# Reading a nanobody's interface with a RelE/ParE toxin

The starting design is a 126-residue nanobody, modelled with all three CDR loops against a bacterial type II toxin-antitoxin system toxin of the RelE/ParE family.

Target sequence: MNGKRITIVETSVFTRRVEKLLNAEEREALVDYLAANPEAGDVMEDLGGIRKVRFAAKGKGKSGGARVIYFYHSDATPLYALTIYAKNEKADLSGDDRKAMRAVVEAIKASWKSRR

Starting nanobody: QVQLQESGGGLVQAGGSLRLSCAASGNISLILEAGWYRQAPGKERELVASIPLFESPHYADSVKGRFTISRDNAKNTVYLQMNSLKPEDTAVYYCAADLLLGPRSPPGSDDGYDYWGQGTQVTVSS

Modelled complex:
């Protein structure tokens, strides 16, 4: 039994997009889901631990479902909710998207080392 | 104290090009999301281009095909390449960004960006 609560840190990108894609009830459910299931998402190849998980929104969302991109290393560090998009909005990540994600992971890890 | 610093503005003839740069200074932190806004005299500030972290860039209709926003994460810098400039592009151009690490602005702002530059003048003569 893990006695440590998982902190969820939202990027500004995630915050802005989730407000457009999910109502307040659905957003709360997503946050609860990620906190309870930090390893549910598939690890994306060659992105340093970034995961993708599908979240099925109930209610009248335009997407009917969403994909959440997040970084989770361990229960000793926050889960970083990086972005969210509708399932029909984006089929795959571009090379520029993947470079940006690697840069985010590197910056997060660097922030842990500078705080030792 | 994180500050955004614009550079590359100036005077250019119609049809010319300029490249604006925006870098975060002070604490070195990754620009997470950024945009370029402009404000001409007597007009409201408008979004020109934005480059979200995980999405394709967005452009105002008035600049599509002429302006390109890009980023270089190794230099932590965002660029606005402005080609085929017109007198109507004359304005003060502002960089705005959120950083991965650092203080956040209060929620509820329409623009939503935490940090803004002081602006750089672009003047396009006929």
């Amino acid at each position: 039994m893990n006695g440590k609560r998982i902190t969820i840190v939202e990027t500004s990108v995630f915050t802005r997009r989730v407000e457009k894609l999910l109502n307040a009830e659905e957003r709360e459910a997503l946050v609860d889901y990620l906190a309870a299931n930090p390893e549910a998402g598939d690890v994306m190849e060659d992105l340093g631990g970034i995961r993708k998980v599908r979240f099925a929104a109930k209610g009248k969302g335009k997407s009917g479902g969403a994909r959440v991109i997040y970084f989770y290393h361990s229960d000793a560090t926050p889960l970083y909710a990086l972005t969210i998009y509708a399932k029909n909005e984006k089929a795959d990540l571009s090379g520029d998207d993947r470079k940006a994600m690697r840069a985010v992971v590197e910056a997060i890890k660097a922030s842990w080392k500078s705080r030792r | 104290q994180v500050q955004l610093q614009e550079s590359g503005g100036g005077l250019v003839q119609a049809g010319g090009s300029l490249r604006l740069s925006c870098a975060a200074s002070g604490n070195i932190s990754l620009i997470l999301e950024a945009g370029w806004y402009r404000q001409a005299p007597g007009k409201e500030r408008e979004l020109v281009a934005s480059i979200p972290l995980f999405e394709s860039p967005h452009y105002a209709d008035s600049v599509k095909g002429r302006f390109t926003i890009s980023r270089d994460n190794a230099k932590n810098t965002v660029y606005l390449q402005m080609n085929s400039l017109k007198p109507e592009d004359t304005a003060v151009y502002y960089c705005a960004a959120d950083l991965l690490l650092g203080p956040r602005s209060p929620p509820g702002s329409d623009d939503g960006y935490d940090y803004w530059g002081q602006g750089t003048q672009v003047t396009v003569s006929s």

Numbering runs sequentially along each chain, without an antibody scheme. CDR1 and CDR3 reach two helical patches on the target, one around Val13 and Arg16, the other around Val104 and Ala107. CDR2 lies against target Arg17, Thr83 and Met101.

Every structure and binding outcome here comes from computer models, with nothing measured. Mutations are always in the binder, and each variant is compared with its parent, the best design so far.

## 1. p.Leu30Ile, p.Phe54Leu and p.Gly108Pro

Q: Leu30 rests on target Ala103, Val104 and Ala107, and Phe54 on target Thr83, Ala100 and Met101. Gly108 has no steady partner. Is this variant predicted to hold on as well as its parent?

A: No, less well. The model cannot place it confidently. Reshaping two hydrophobic contacts may spoil the fit, but no single mutation can be blamed.

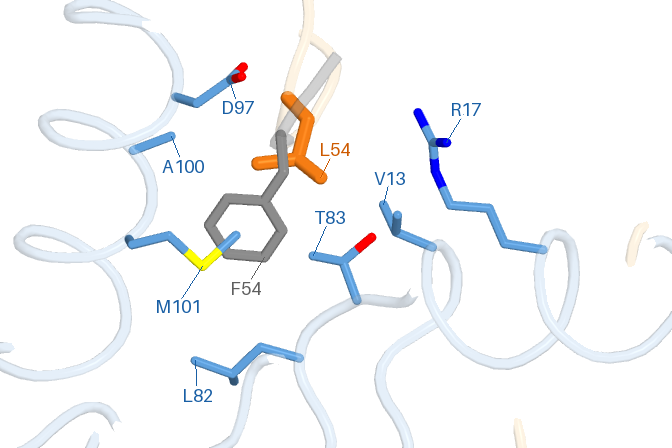
The p.Phe54Leu site near target Thr83, Ala100 and Met101, with the old side chain gray, the new one orange and target residues blue. The close-ups each come from a single predicted structure, whose polar contacts are dashed; some don't hold up in repeat predictions, and the text doesn't count them.

## 2. p.Phe54Glu

Q: Here only the ring lying on target Thr83, Ala100 and Met101 is replaced. Is it correct to say that the variant outperforms the parent in predicted binding?

A: Incorrect; it underperforms, and its pose is uncertain. A carboxylate is probably a poor substitute for a large nonpolar ring on this largely hydrophobic surface.

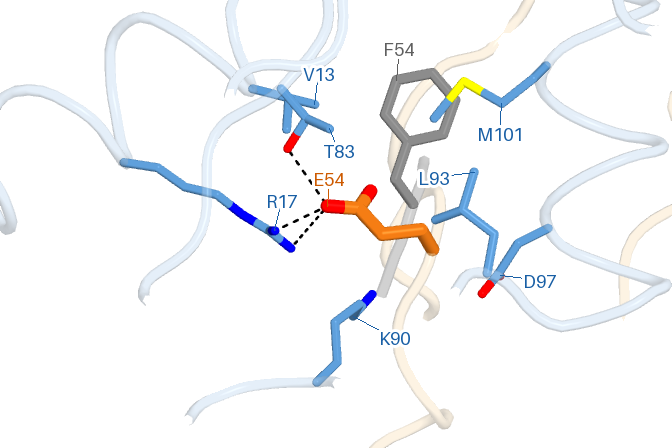
The p.Phe54Glu site with target Thr83, Met101 and their neighbours.

## 3. p.Asp98Glu

Q: In CDR3, Asp98 hydrogen-bonds to target Ser12 and forms a salt bridge with target Arg16. Is lengthening it predicted to be harmful or helpful?

A: Harmful, apparently, and no reliable pose emerges. The charge is unchanged, so the extra methylene may carry the carboxylate past its partners. The starting design remains the parent.

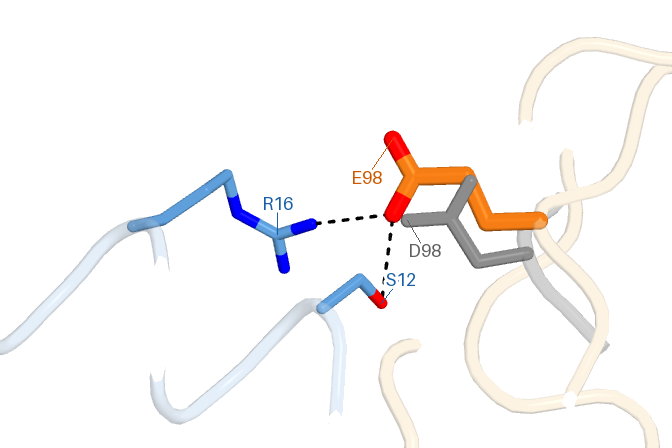
The p.Asp98Glu site with target Ser12 and Arg16.

## 4. p.Glu55Leu

Q: Glu55 in CDR2 forms a salt bridge with target Arg17 and lies near target Glu89. Should we expect this variant to bind worse than the parent?

A: No, it is predicted to bind far better, and becomes the parent. Leu55 touches target Ala91, while Phe54 gains target Ile69 and Asp98 gains target Val13. Nonpolar packing and relief from Glu89's like charge probably outweigh the lost salt bridge.

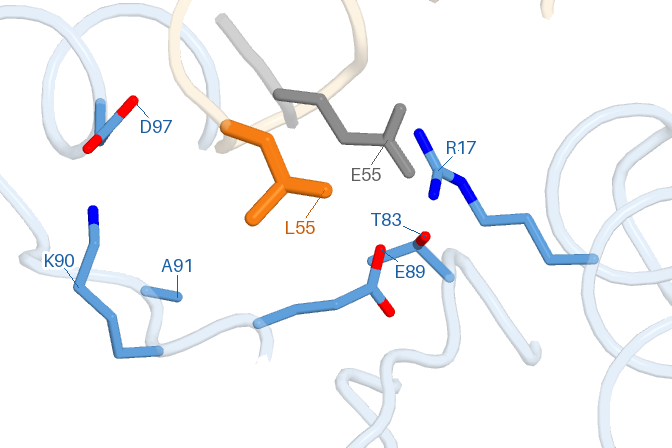
The p.Glu55Leu site with target Arg17, Glu89 and Ala91.

## 5. p.Leu30Pro, p.Pro106Lys and p.Ser109Pro

Q: Leu30 covers target Ala103, Val104 and Ala107, while Pro106 and Ser109 have no steady contacts. Does the variant hold on as well in the model?

A: Yes, and even better, so all three mutations carry forward. Pro30 keeps target Val104 and Ala107, Pro109 grazes target Glu19, and Lys106 has no steady partner here.

The neighbours shift too. Leu32 gains target Val104, Leu53 trades target Val13 for Leu82 and Met101, and Phe54 leaves target Thr83 and Ala100. The new prolines may favor useful loop shapes, though the credit cannot be divided.

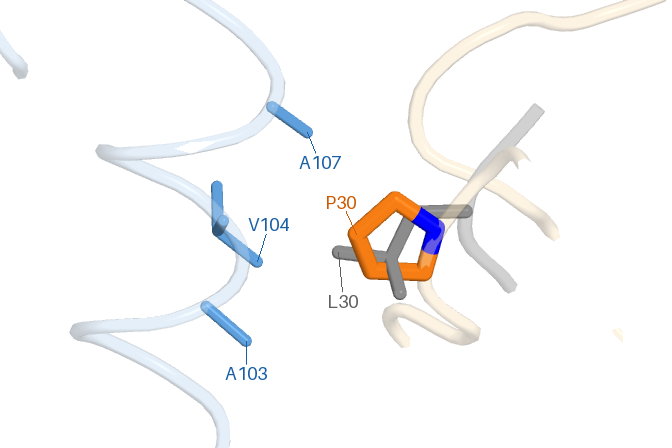
The p.Leu30Pro site with target Ala103, Val104 and Ala107.

## 6. p.Pro30Ile, p.Ser56His and p.Pro109Ser

Q: Pro30 sits on target Val104 and Ala107, Ser56 shares a backbone hydrogen bond with target Lys90, and Pro109 brushes target Glu19. Is it correct that this variant is predicted to outperform the parent?

A: Incorrect; it underperforms by a wide margin. Ile30 only skims its helix, and Ser109 grazes target Arg16. His56 touches target Lys90 and hydrogen-bonds to target Asp92, but the backbone pairing is gone, as is framework Arg71's contact with target Ala100. Looser packing and the lost pairing are both plausible causes.

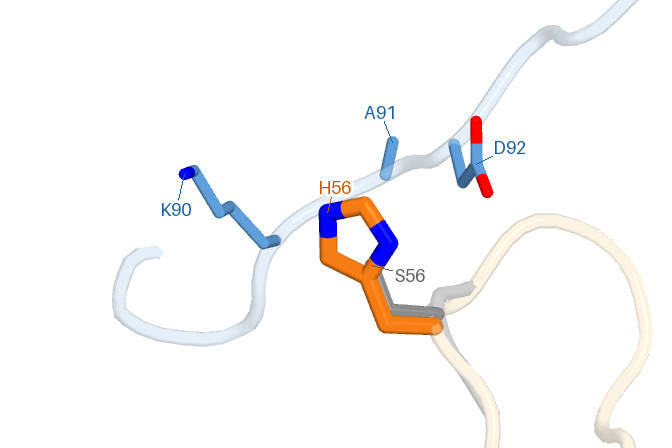
The p.Ser56His site with target Lys90, Ala91 and Asp92.

## 7. p.His58Lys, p.Pro103Arg and p.Gly112Asp

Q: His58 and Pro103 have no steady partners, and Gly112 lightly touches target Arg16. Is this combination modelled as harmful or helpful?

A: Neither, apparently. Lys58 brushes target Glu89, Arg103 hydrogen-bonds to target Glu10's backbone, and Asp112's backbone bonds to target Arg16. Such bonds may merely replace bonds to water.

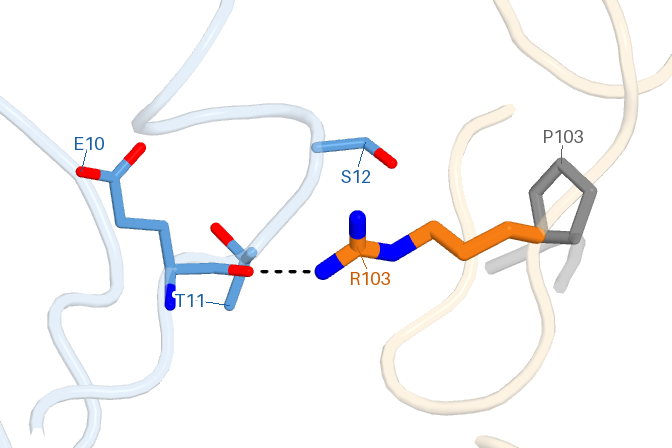
The p.Pro103Arg site with target Glu10, Thr11 and Ser12.

## 8. p.Pro103Arg, p.Ser105Val and p.Gly112Asp

Q: Neither Pro103 nor Ser105 steadily touches the target, and Gly112 just reaches target Arg16. Would we expect weaker binding from this variant?

A: No, the prediction is about the same as the parent's. Arg103 now lies against target Thr15, Val105 finds no partner, and Asp112 only grazes target Arg16. Arginine's changing partners suggest it has no firm niche.

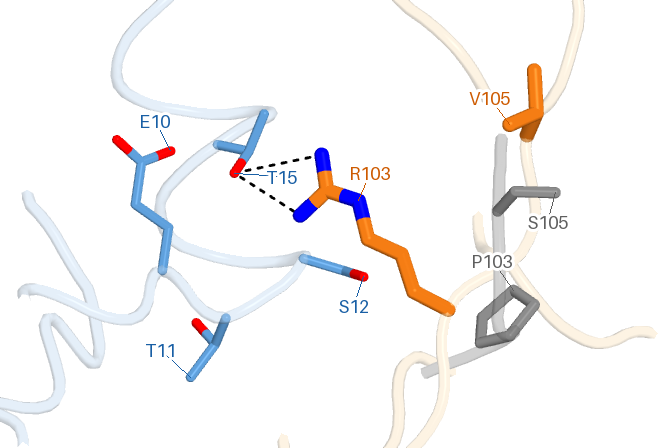
The p.Pro103Arg and p.Ser105Val sites near target Glu10, Ser12 and Thr15.

## 9. p.Phe54Gly

Q: Phe54 now nestles among target Met44, Ile69, Tyr85, Ala91, Leu93 and Met101, its backbone bonded to that of target Asp92. Is the variant predicted to hold on as well?

A: No, less well. Gly54 makes only glancing contacts, and Ser56 loses its backbone bond to target Lys90. The ring probably fills a hydrophobic pocket and steadies CDR2, jobs that suit neither glycine nor the earlier glutamate.

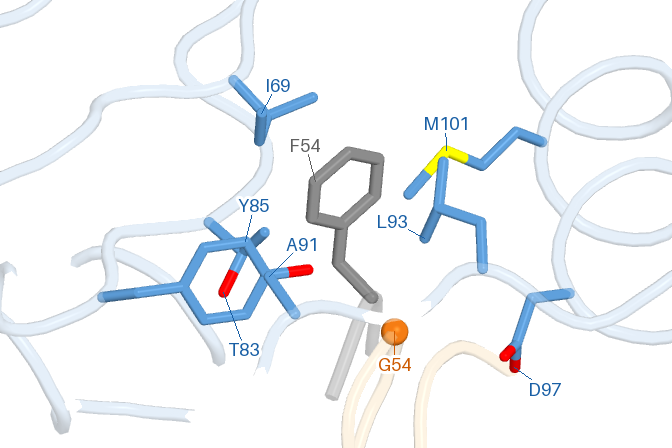
The p.Phe54Gly site with target Ile69, Tyr85, Leu93 and Met101.

## 10. p.Leu100Phe

Q: Leu100 in CDR3 lies against target Val104, Ala107 and Ile108. Is it correct to say that phenylalanine outperforms it in the model?

A: Incorrect; it underperforms. Phe100 keeps those partners and adds target Thr11, but Asp98 stops packing against target Ser12. The larger ring may nudge the loop out of place, so touching more need not mean fitting better.

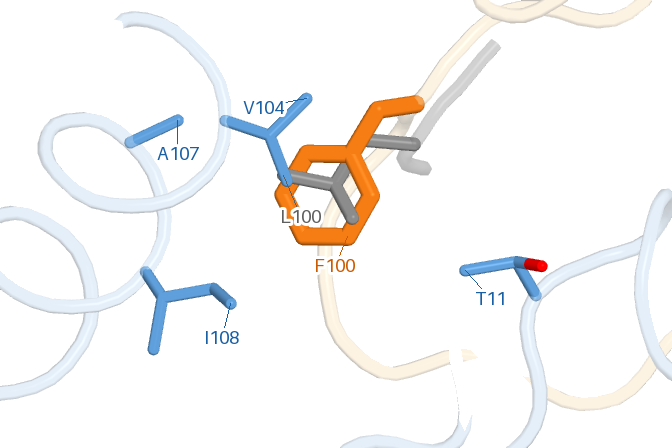
The p.Leu100Phe site with target Thr11, Val104, Ala107 and Ile108.

## 11. p.Glu33Ala

Q: Glu33 in CDR1 touches target Val13, though in this parent it lacks its original salt bridge to target Arg16. Is alanine predicted to be harmful or helpful?

A: Helpful, apparently, and this variant becomes the parent. Ala33 makes only faint contact with target Val13. The likely benefit is the removal of an unpaired charge beside a nonpolar residue.

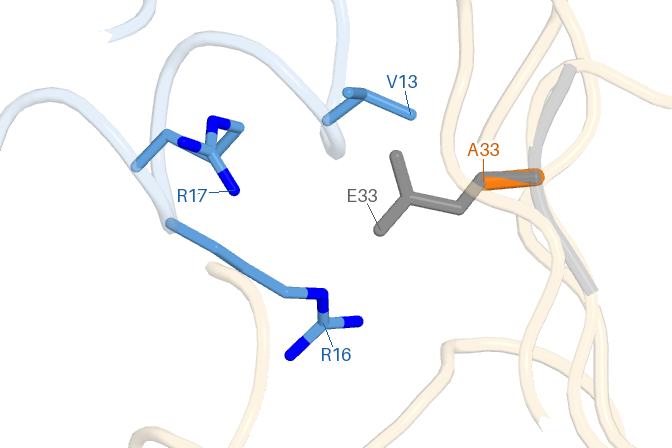
The p.Glu33Ala site with target Val13, Arg16 and Arg17.

## 12. p.Ser105Val

Q: Ser105 has no steady contact with the target. Should we expect valine here to bind worse?

A: No, about the same in the model. Val105 also stays clear of the target, which probably explains the tolerance. A salt bridge appears between binder Asp110 and target Arg16, without evident benefit.

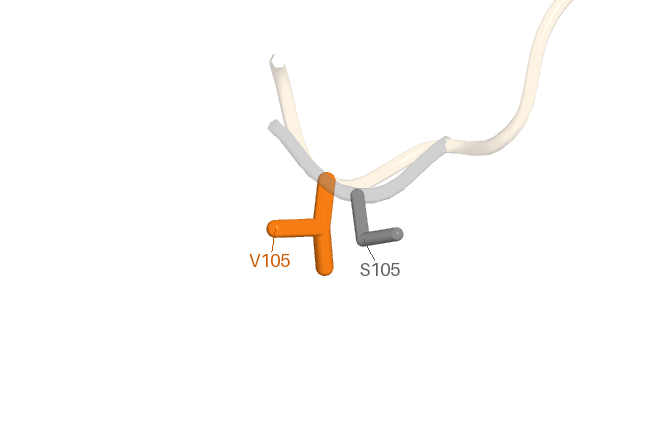
The p.Ser105Val site, with no target residue close enough to draw.

## 13. p.Pro103Arg

Q: Pro103 still lacks a steady partner. With arginine as the only change, is the binder predicted to hold on as well?

A: Yes, just as well. Arg103 hydrogen-bonds to target Thr15, but fixing a flexible side chain in place may cost what the bond earns.

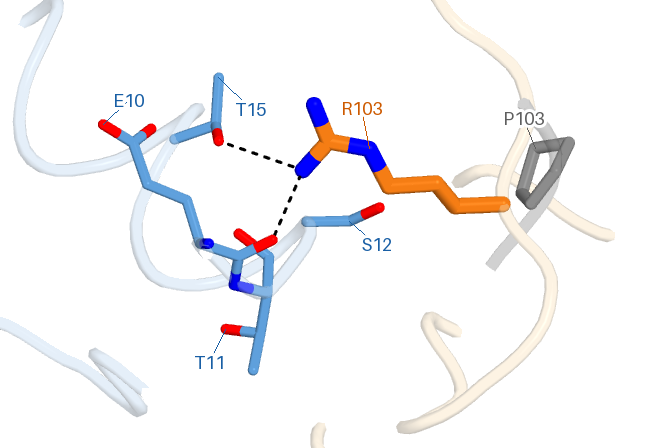
The p.Pro103Arg site with target Glu10, Ser12 and Thr15.

## 14. p.Leu101Gly, p.Ser105Val and p.Gly112Asp

Q: Leu101 and Ser105 make no steady contacts, while Gly112's backbone hydrogen-bonds to target Arg16. Is it correct that this variant should outperform the parent?

A: Incorrect; predicted performance is on par. Gly101 and Val105 stay unengaged, Asp112 keeps the bond, and binder Asp111 adds its own backbone bond to target Arg16. A contact made through the backbone can plausibly survive a change of side chain.

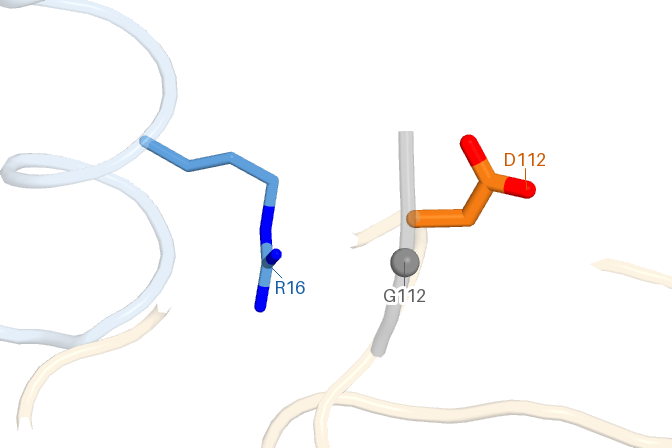
The p.Gly112Asp site with target Arg16.

## 15. p.His58Lys

Q: His58 in CDR2 has no steady target partner. Is lysine modelled as harmful or helpful?

A: Neither, apparently. Lys58 forms a salt bridge with target Glu89 but also approaches target Arg17. Attraction and repulsion may cancel.

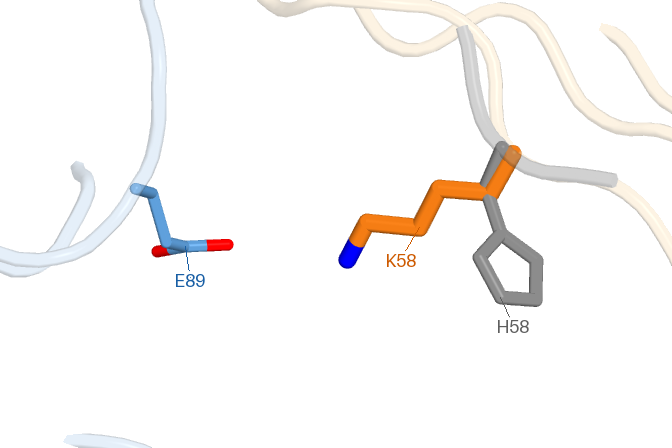
The p.His58Lys site with target Glu89.

## 16. p.Leu32Asp

Q: Leu32 in CDR1 touches target Thr11, Val13 and Val104. Should the aspartate variant be expected to bind worse than the parent?

A: Yes, far worse in the prediction, and the binder adopts a different pose. Asp32 keeps target Thr11 and hydrogen-bonds to target Ser12, but leaves both valines. Leucine probably links the two helical patches through nonpolar packing that a carboxylate cannot supply.

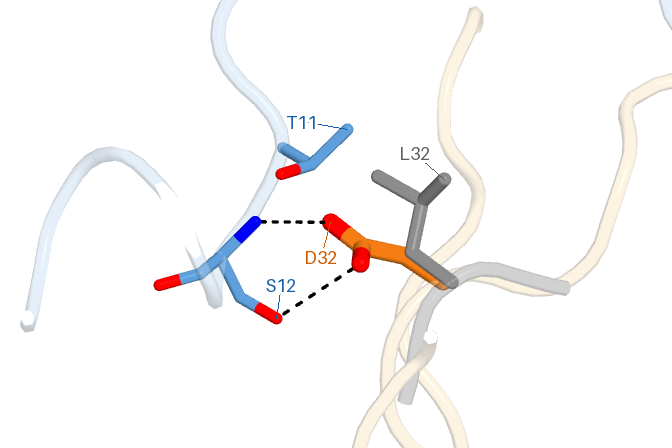
The p.Leu32Asp site with target Thr11 and Ser12, with the parent superimposed on the variant.

## 17. p.Asp114Glu

Q: Asp114 in CDR3 hydrogen-bonds to target Ser12 and forms a salt bridge with target Arg16. Does the variant hold on as well in the model?

A: No, less well. Glu114 keeps the bond to target Ser12 but loses the salt bridge, and Asp98 switches from packing against that serine to hydrogen-bonding with it. As at position 98, length seems to matter alongside charge.

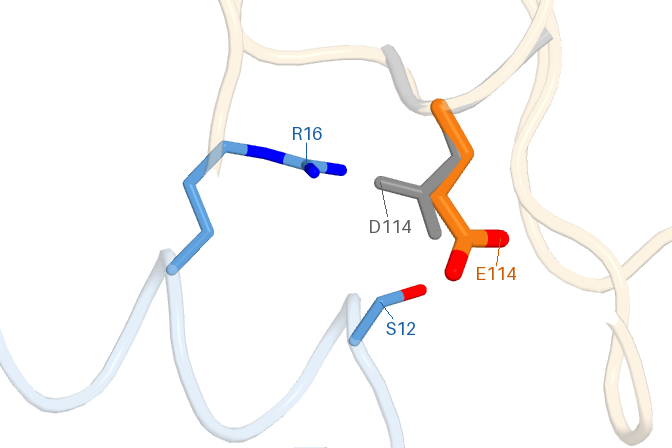
The p.Asp114Glu site with target Ser12 and Arg16.

## 18. p.Leu55Gly

Q: Leu55 now rests against target Tyr85 and Glu89. Is it correct to say that glycine outperforms it in predicted binding?

A: Incorrect; it underperforms badly. Gly55 merely brushes target Lys90 and Asp97. Phe54 gains target Lys90 but loses Met44 and Ala91, and Leu32 leaves target Val104. Since glycine is also uncharged, leucine's advantage over glutamate probably involves its own packing and its support of Phe54.

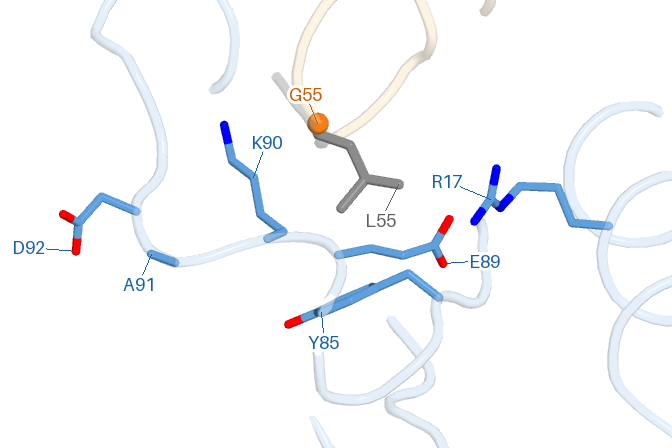
The p.Leu55Gly site with target Tyr85, Glu89 and their neighbours.

## What this target wants

The best design is variant 11, carrying p.Leu30Pro, p.Glu33Ala, p.Glu55Leu, p.Pro106Lys and p.Ser109Pro. It is predicted to bind far better than the start, with a confidently modelled interface.

Final nanobody: QVQLQESGGGLVQAGGSLRLSCAASGNISPILAAGWYRQAPGKERELVASIPLFLSPHYADSVKGRFTISRDNAKNTVYLQMNSLKPEDTAVYYCAADLLLGPRSKPGPDDGYDYWGQGTQVTVSS

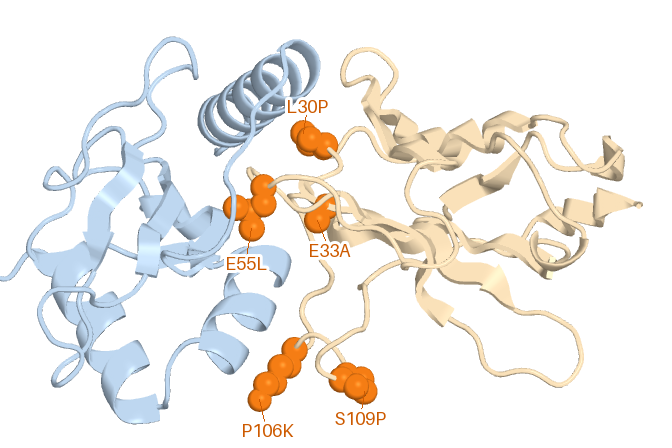
The final complex, with the target pale blue, the binder pale orange and side chains that differ from the start as orange spheres.

The predictions favor a hydrophobic CDR2, with Phe54 among target Met44, Ile69, Tyr85, Ala91 and Leu93, and Leu55 against target Tyr85. Beside them, Ser56 pairs with target Lys90's backbone. They also favor leucines on the helices: Leu32 across target Val13 and Val104, and Leu100 against target Val104, Ala107 and Ile108. Position 33 does better with small, neutral alanine than with glutamate.

At target Ser12 and Arg16, the models prefer short acidic side chains, Asp98 and Asp114. Pro30, Lys106 and Pro109 are favored only as a set, with Lys106 reaching target Glu19 in the final model.

Extra polar contacts from positions 58, 103 and 112 bring no predicted gain. The changes to avoid, on these predictions, are acidic residues at 32, 54 or 55, glycine at 54 or 55, a bulkier ring at 100, and lengthening Asp98 or Asp114.